Interviewer: Let's start with the surface. The target is a DNA-binding protein from Lachnospiraceae, or perhaps one domain of it. What does the binder cover?

Designer: Mostly helices, plus a short loop at His29 and Ile30. Phe28, Leu65, Leu66 and Met69 form a greasy area. Around it lie basic residues, including Lys33, Lys34, Arg37 and Arg58, and acidic ones, including Glu62, Glu63 and Glu70.

Interviewer: Here are the two chains, each numbered sequentially from its first residue.
Target: MKEQQTGTIEIPLQERYMISLKEASAYFHIGIKKMRRMAEDNEGGFALFLGNRYLICRPKFEEYLLKVMENSRTEQEICDDEISH
Starting nanobody: DVQLVESGGGSVQAGGSLRLSCAASGKSISKYFMGWFRQAPGKEREGVAAGDAKYGLAYYADSVKGRFTVSLDNAENTVYLQMNSLKPEDTALYYCAALRFRDGDSGDLEYEVYWGQGTQVTVSS

Here is the predicted structure of the unmutated complex.
Amino acid sequence: MKEQQTGTIEIPLQERYMISLKEASAYFHIGIKKMRRMAEDNEGGFALFLGNRYLICRPKFEEYLLKVMENSRTEQEICDDEISH
Amino acid sequence: DVQLVESGGGSVQAGGSLRLSCAASGKSISKYFMGWFRQAPGKEREGVAAGDAKYGLAYYADSVKGRFTVSLDNAENTVYLQMNSLKPEDTALYYCAALRFRDGDSGDLEYEVYWGQGTQVTVSS
């Protein structure tokens, strides 16, 4: 097809289930430090720690984000006046 | 602040197709994680689809896999939900929503979510 690449096939990101923190940070627009904290907390089970680094299960992370959106109906910065005292 | 307006809902017979649109204004959707939700009468709101099929990174609820396709059009600042092979159980009010994580950390809440008003989809048998 392209130039010969015998024995090595790079799978495009859109065909991969597991992506790096850097890749997740870029695709989901989440700062790398925040992405790492989310992976460390692993709420929703989307992260795997392997070889001193995190890998993100993309479909599980997307599902987690949908649940965050559904459950988090109020922006605290917008609601500061309503909850003060 | 981003404002979201859904459109494209309506009534169709089972097996039909509809294409929902979520037009965003105020901010570019390229900075948000965009998702579609629905709420049927007597049921809790559920996530239906998110992400962008362009990347192969779209999420779909099991009940709609293979029938629905989510896509983004950054030039139009619009998110689409193509719904094929519609079933009566797809009848619901459909919403789009946008999630953005804040840069930095100065409080308890580190992200914002914005919702549209919804568009009705009714599928008759």

Designer: The nanobody reaches the target with three loops, CDR1 to CDR3, and some framework. In the starting model, Phe33 of CDR1 and Leu99 and Phe101 of CDR3 pack on the greasy area, while CDR2 runs along Tyr27, Arg58 and Glu62. All of this is computed, not measured: each outcome is a structure prediction model's own score for that candidate's interface. Whether any candidate really binds is unknown.

Interviewer: The starting design is the first incumbent. What does Tyr111Glu do, in CDR3?

Designer: It scores level with the incumbent, which stays. Tyr111 packs on the target's Val68, and Glu111 still does. Elsewhere, the binder's Ser106 gains a backbone hydrogen bond to Arg37, and Arg45 moves away from the like-charged Arg73. The kept contact fits the level score, though it doesn't explain why an acid does as well as an aromatic ring here.

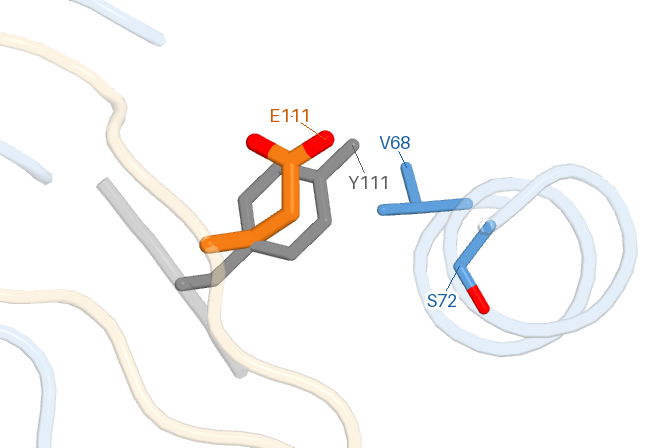
Close-up of Tyr111Glu, with the old side chain gray, the new one orange and the target's Val68 and Ser72 blue. These views use one predicted model apiece and draw its polar contacts as dashes; some don't hold up in repeat predictions, and the text doesn't count them.

Interviewer: Next, a pair in the same loop: Leu109Gly + Tyr114Lys.

Designer: No real change in score, so the incumbent stands. Neither Leu109 nor Tyr114 has a steady contact with the target, and neither do Gly109 and Lys114. With nothing to lose at the interface, a level result is unsurprising.

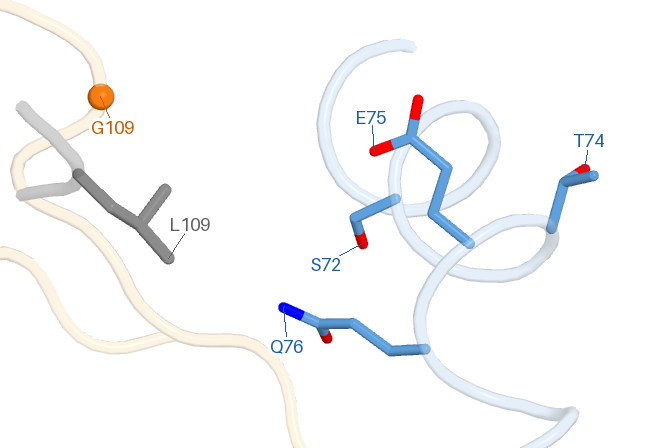
Close-up of Leu109Gly, with the target's Ser72, Thr74, Glu75 and Gln76.

Interviewer: Now Gly35Asp + Glu112Pro, one replacement in CDR1 and one in CDR3.

Designer: This candidate scores far below the incumbent and is dropped. Gly35 sits close to the target's Leu66 and Met69 without really pressing on them, and Glu112 has no steady contact. The model doesn't settle on a pose for the variant, so its contacts can't be read. A charged side chain facing greasy residues is a plausible cause, but the two replacements came together and the blame can't be divided.

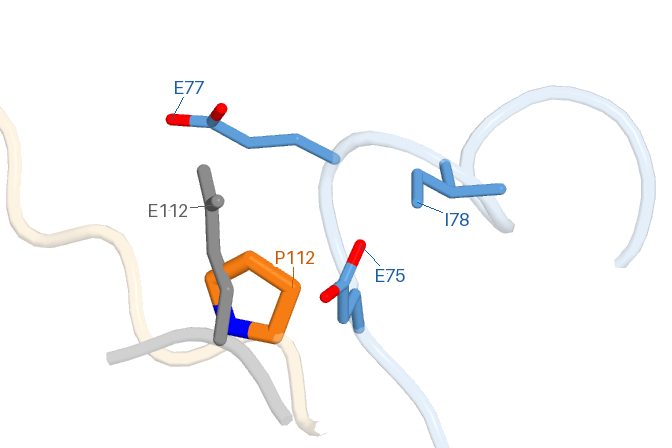
Close-up of Glu112Pro, the variant laid onto the earlier design's pose, with the target's Glu75, Glu77 and Ile78.

Interviewer: Gly56His, in CDR2?

Designer: It scores about the same, and the incumbent stays. Gly56 makes a backbone hydrogen bond to the target's Arg58. His56 loses it and only brushes Gln14. That bond is apparently not decisive for the prediction.

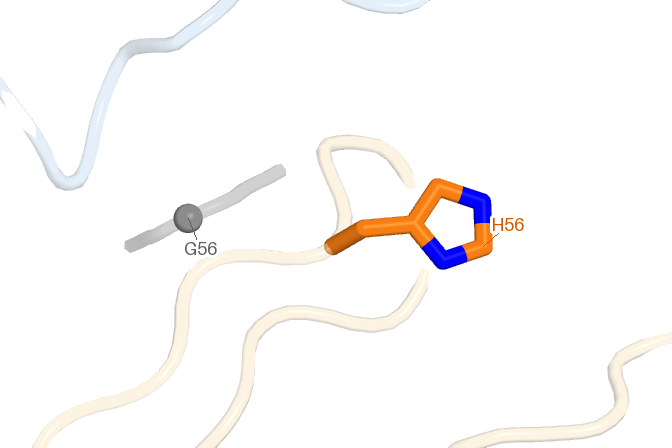
Close-up of Gly56His, the old binder laid onto the new pose, with no target residue close enough to be drawn.

Interviewer: Then Phe33Ile + Glu112Tyr.

Designer: Far below the incumbent, so neither is kept. Phe33, in CDR1, packs on Phe28, Glu62, Leu65, Leu66 and Met69, while Glu112 touches nothing steadily. Again the predicted pose is too uncertain to interpret. Isoleucine is greasy but lacks the aromatic ring, which may matter in this cluster; the change at 112 could equally be responsible.

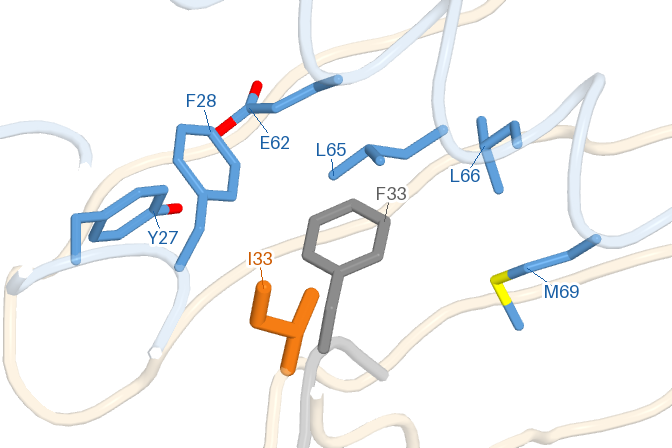
Close-up of Phe33Ile, with the target's Tyr27, Phe28, Glu62, Leu65, Leu66 and Met69.

Interviewer: What about Leu57Tyr in CDR2?

Designer: It scores level, and the incumbent is unchanged. Leu57 packs on Arg58 and gives it a backbone hydrogen bond. Tyr57 keeps the packing and adds Tyr27, but the bond goes. The gain and the loss may roughly cancel.

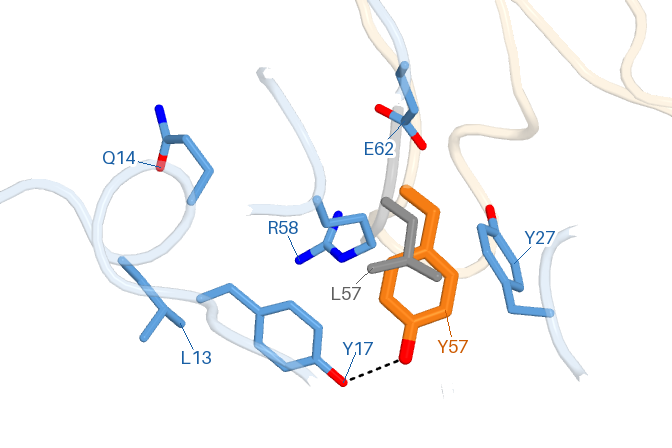
Close-up of Leu57Tyr, with the target's Leu13, Gln14, Tyr17, Tyr27, Arg58 and Glu62.

Interviewer: Gly35Leu, on its own?

Designer: It scores far below the incumbent, which stays. Here nothing else changes, so the drop belongs to position 35. Glycine has no side chain beside Leu66 and Met69; leucine brings a bulky one, and the model finds no pose it trusts. Since leucine is greasy like its neighbours, size is the likelier problem.

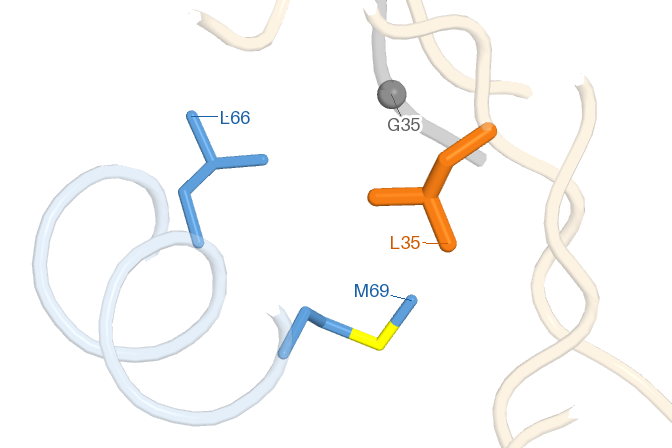
Close-up of Gly35Leu, with the target's Leu66 and Met69.

Interviewer: Tyr55Trp, back in CDR2.

Designer: Level with the incumbent, which remains. Tyr55 packs on the target's Tyr27, and Trp55 does the same. One aromatic ring stands in for another, which probably explains the unchanged score.

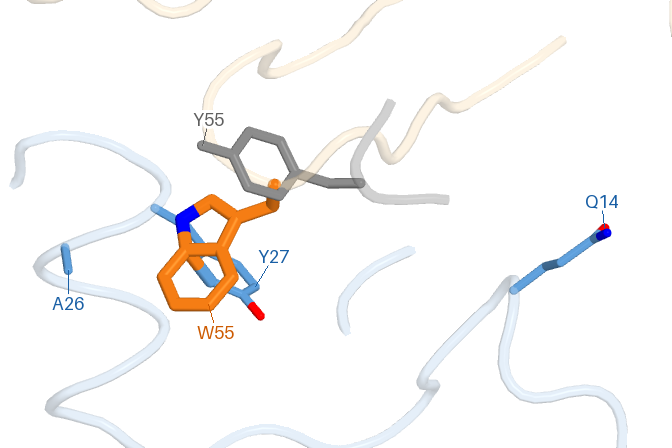
Close-up of Tyr55Trp, with the target's Gln14, Ala26 and Tyr27.

Interviewer: And Tyr59Asn, in the same stretch?

Designer: Its score barely differs, so the incumbent holds. Tyr59 packs on Glu62, Glu63 and Leu66 and makes a backbone hydrogen bond to Glu62. Asn59 packs on Pro59 instead and still hydrogen-bonds to Glu62. Asparagine is smaller but polar, so keeping a link to that acid may offset the lost packing.

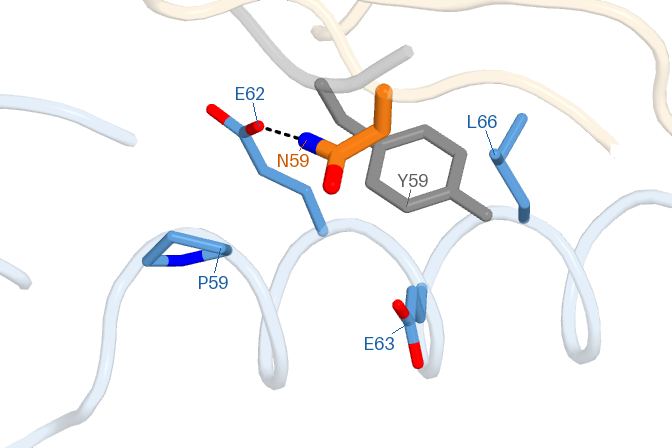
Close-up of Tyr59Asn, with the target's Pro59, Glu62, Glu63 and Leu66.

Interviewer: Next, Tyr32His in CDR1 + Leu99Phe in CDR3.

Designer: Together they score level, and neither is carried forward. Residue 32 grazes the target's His29 before and after. Phe99 packs on Leu65 and Met69, just as Leu99 does. The binder's Lys31 gains packing on His29, while Phe101 loses Leu65. Both versions of residue 99 are greasy, which suits those neighbours.

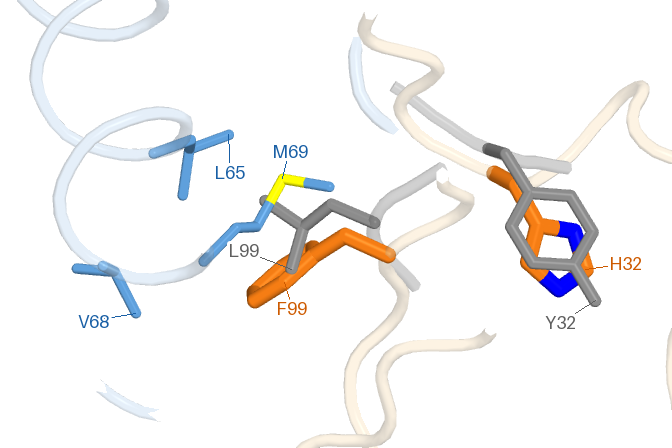
Close-up of Leu99Phe and Tyr32His, with the target's Leu65, Val68 and Met69.

Interviewer: Ala97Asp, at the start of CDR3?

Designer: It scores far below the incumbent and is set aside. Ala97 lies close to Met69 with only slight contact. With Asp97 the model offers no dependable pose. Aspartate is both larger and charged, and either could be unwelcome beside a greasy methionine.

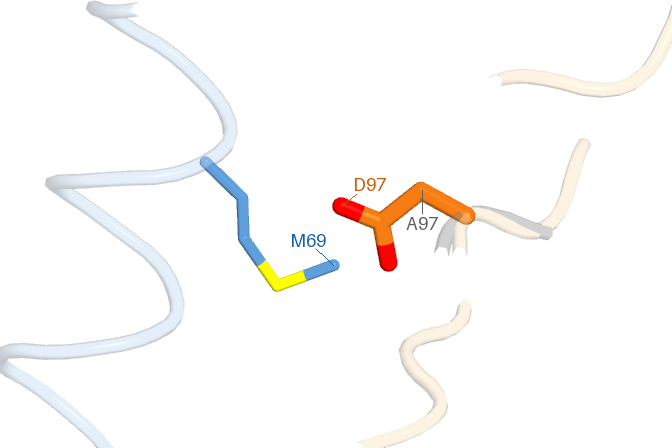
Close-up of Ala97Asp, the variant laid onto the earlier design's pose, with the target's Met69.

Interviewer: Phe33Tyr, alone this time.

Designer: It scores about level, and the incumbent stays. Tyr33 still packs on Phe28 and Leu65 but loses Glu62, Leu66 and Met69. Ala50 also loses Leu66, while the side chain of Arg45 gains a hydrogen bond to the backbone of Glu70. The ring is kept, which may be why the added hydroxyl is tolerated.

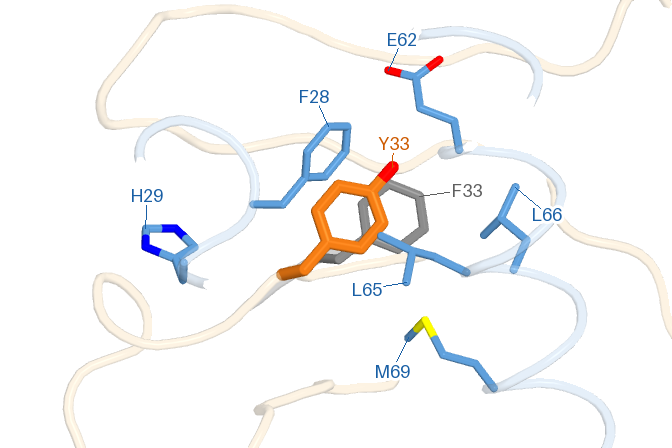
Close-up of Phe33Tyr, with the target's Phe28, His29, Glu62, Leu65, Leu66 and Met69.

Interviewer: Ala97Tyr?

Designer: Far below the incumbent, which is kept. Small Ala97 again gives way to something larger and more polar near Met69, and again no trustworthy pose results. Tyrosine carries no charge, so charge alone can't account for both failures at 97; lack of room is a reasonable inference.

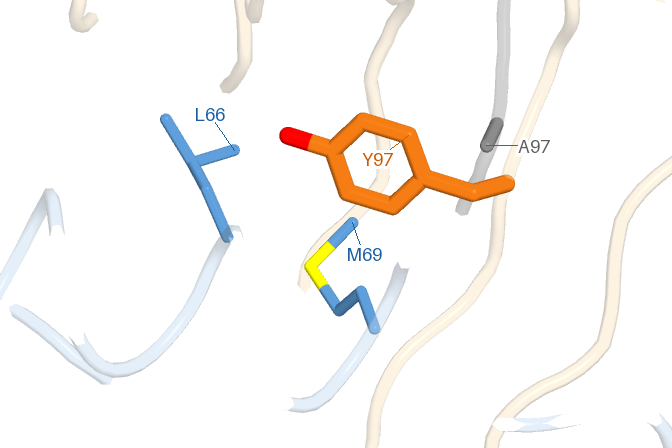
Close-up of Ala97Tyr, with the target's Leu66 and Met69.

Interviewer: Phe101Trp + Glu110Lys, both in CDR3.

Designer: The pair scores level, so the incumbent stands. Phe101 packs on Ile30, Lys34, Met38 and Leu65; Trp101 swaps Lys34 for Ile78. Glu110 only skims Lys34, whereas Lys110 packs on the oppositely charged Glu77. The binder's Asp108 gains a salt bridge with Lys34, Asp52 packs on Tyr27, and Arg45 hydrogen-bonds to the backbone of Glu70. The contacts don't explain why these gains leave the score flat.

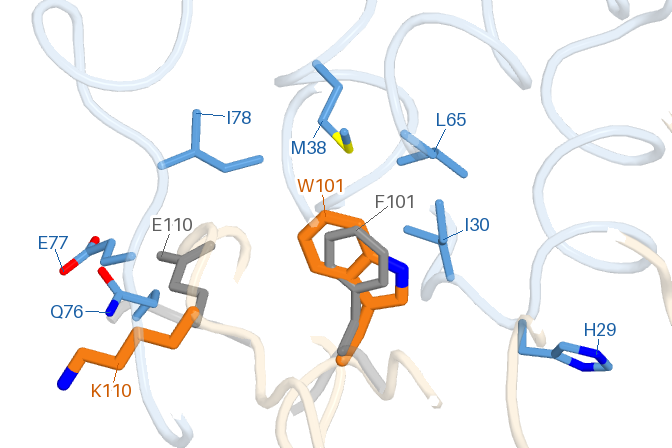
Close-up of Phe101Trp and Glu110Lys, with the target's His29, Ile30, Met38, Leu65, Gln76, Glu77 and Ile78.

Interviewer: Gly35Ile + Tyr55Ser?

Designer: It scores far below the incumbent, and both are discarded. Gly35 sits by Leu66 and Met69, and Tyr55 packs on Tyr27; the variant's pose is too unsure to show what replaces them. Isoleucine adds bulk where leucine alone already fails, so it is a likely contributor, but the loss of the ring at 55 can't be excluded.

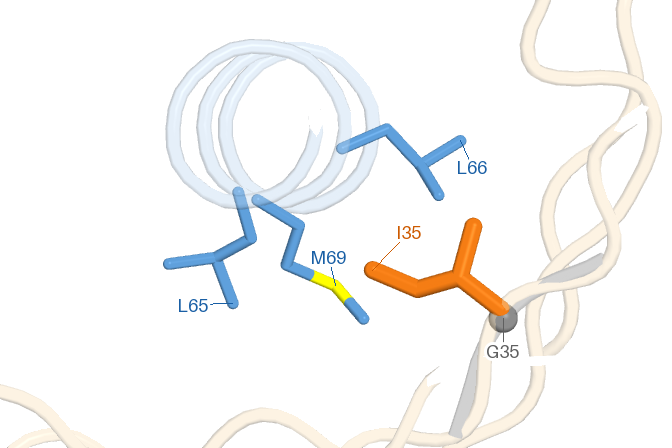
Close-up of Gly35Ile, the variant laid onto the earlier design's pose, with the target's Leu65, Leu66 and Met69.

Interviewer: Asp52Asn, in CDR2.

Designer: This one scores above the incumbent and takes its place. Asp52 has no steady contact, while Asn52 packs on Tyr27. Around it, Tyr55 adds Gln14, Lys31 packs on His29, and Arg45 forms a salt bridge with Glu70; Leu57 gives up its packing on Arg58. Losing the negative charge may let residue 52 settle more easily against the tyrosine.

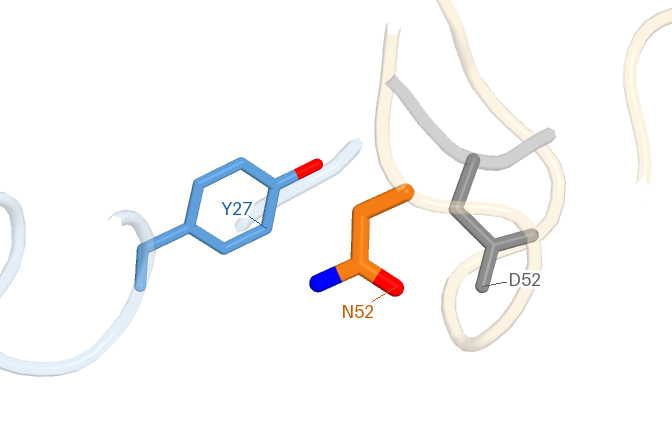
Close-up of Asp52Asn, with the target's Tyr27.

Interviewer: So Asn52 is now carried forward. On that background, Asp105Ser in CDR3?

Designer: It scores below the incumbent, which stays. Asp105 packs on the target's Lys33, and its side chain hydrogen-bonds to that residue's backbone. Ser105 has no steady contact. Arg45 trades its salt bridge with Glu70 for a hydrogen bond to the backbone there, and Gly107 loses its backbone bond to Arg37, although Arg102 gains one to Lys34. Removing an acid beside a lysine is a plausible reason for the drop.

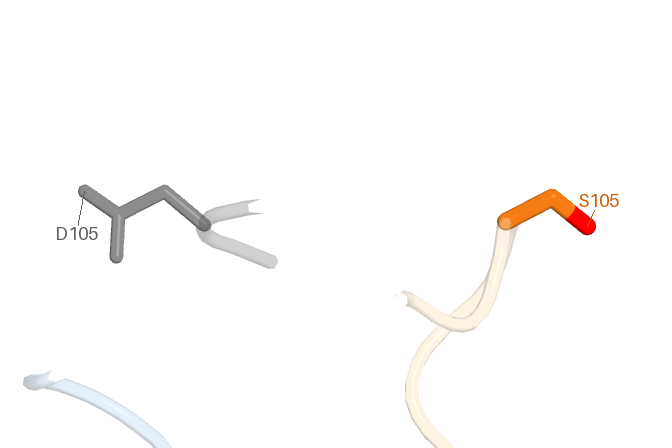
Close-up of Asp105Ser, the old binder laid onto the new pose, with no target residue close enough to be drawn.

Interviewer: And Gly104Asp + Gly107Ser, on the same Asn52 incumbent?

Designer: The pair scores above it and becomes the incumbent. Gly104 hardly meets Lys34; Asp104 forms a salt bridge with it. Gly107 has a backbone hydrogen bond to Arg37, which Ser107 keeps while packing on Lys33 and Arg37. Ser106 also hydrogen-bonds to Lys34, though Arg45 loses its contacts with Glu70. An acid facing a lysine is favorable chemistry, but the two replacements aren't separated, so they share the credit.

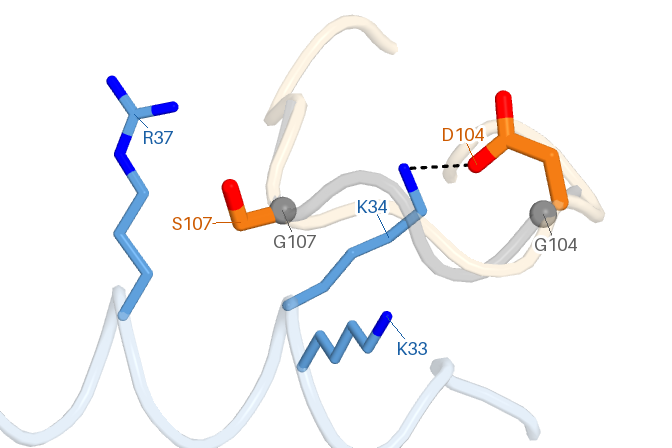
Close-up of Gly107Ser and Gly104Asp, with the target's Lys33, Lys34 and Arg37.

Interviewer: Which candidate ends up best overall?

Designer: That last one, carrying Asp52Asn, Gly104Asp and Gly107Ser. It scores far above the starting design, with moderate confidence in the predicted interface.
Final design: DVQLVESGGGSVQAGGSLRLSCAASGKSISKYFMGWFRQAPGKEREGVAAGNAKYGLAYYADSVKGRFTVSLDNAENTVYLQMNSLKPEDTALYYCAALRFRDDDSSDLEYEVYWGQGTQVTVSS

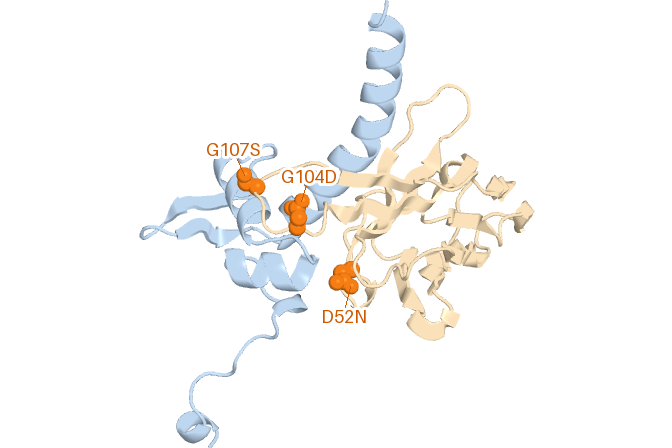
The whole final complex, target pale blue and binder pale orange, with the side chains that differ from the start as orange spheres.

Interviewer: What does this target want from a binder, then?

Designer: The predictions favor a greasy center with acids beside it. Residues 33, 99 and 101 meet Phe28, Ile30, Met38, Leu65 and Met69. Position 33 accepts phenylalanine or tyrosine; isoleucine fails only alongside another change, so its verdict is open. Large greasy side chains also hold up at 99 and 101, though those swaps were paired. Phe37, Val113 and Trp115 pack here too, but were never varied.

Next to that center, keep 35 and 97 small. Leucine at 35, and aspartate or tyrosine at 97, each sink the score alone.

Toward Lys33 and Lys34, the predictions favor acids in CDR3. Asp105 earns its place, since serine there scores lower, and in the final model it forms a salt bridge with Lys33. Asp104 looks helpful, with the doubt that it arrived with Ser107. Near Tyr27, Asn52 is favored over aspartate.

Positions 55, 56, 57, 59 and 111 are more forgiving: each takes at least one replacement without a clear change in score. Position 112 stays unresolved, because both of its replacements came with a risky partner.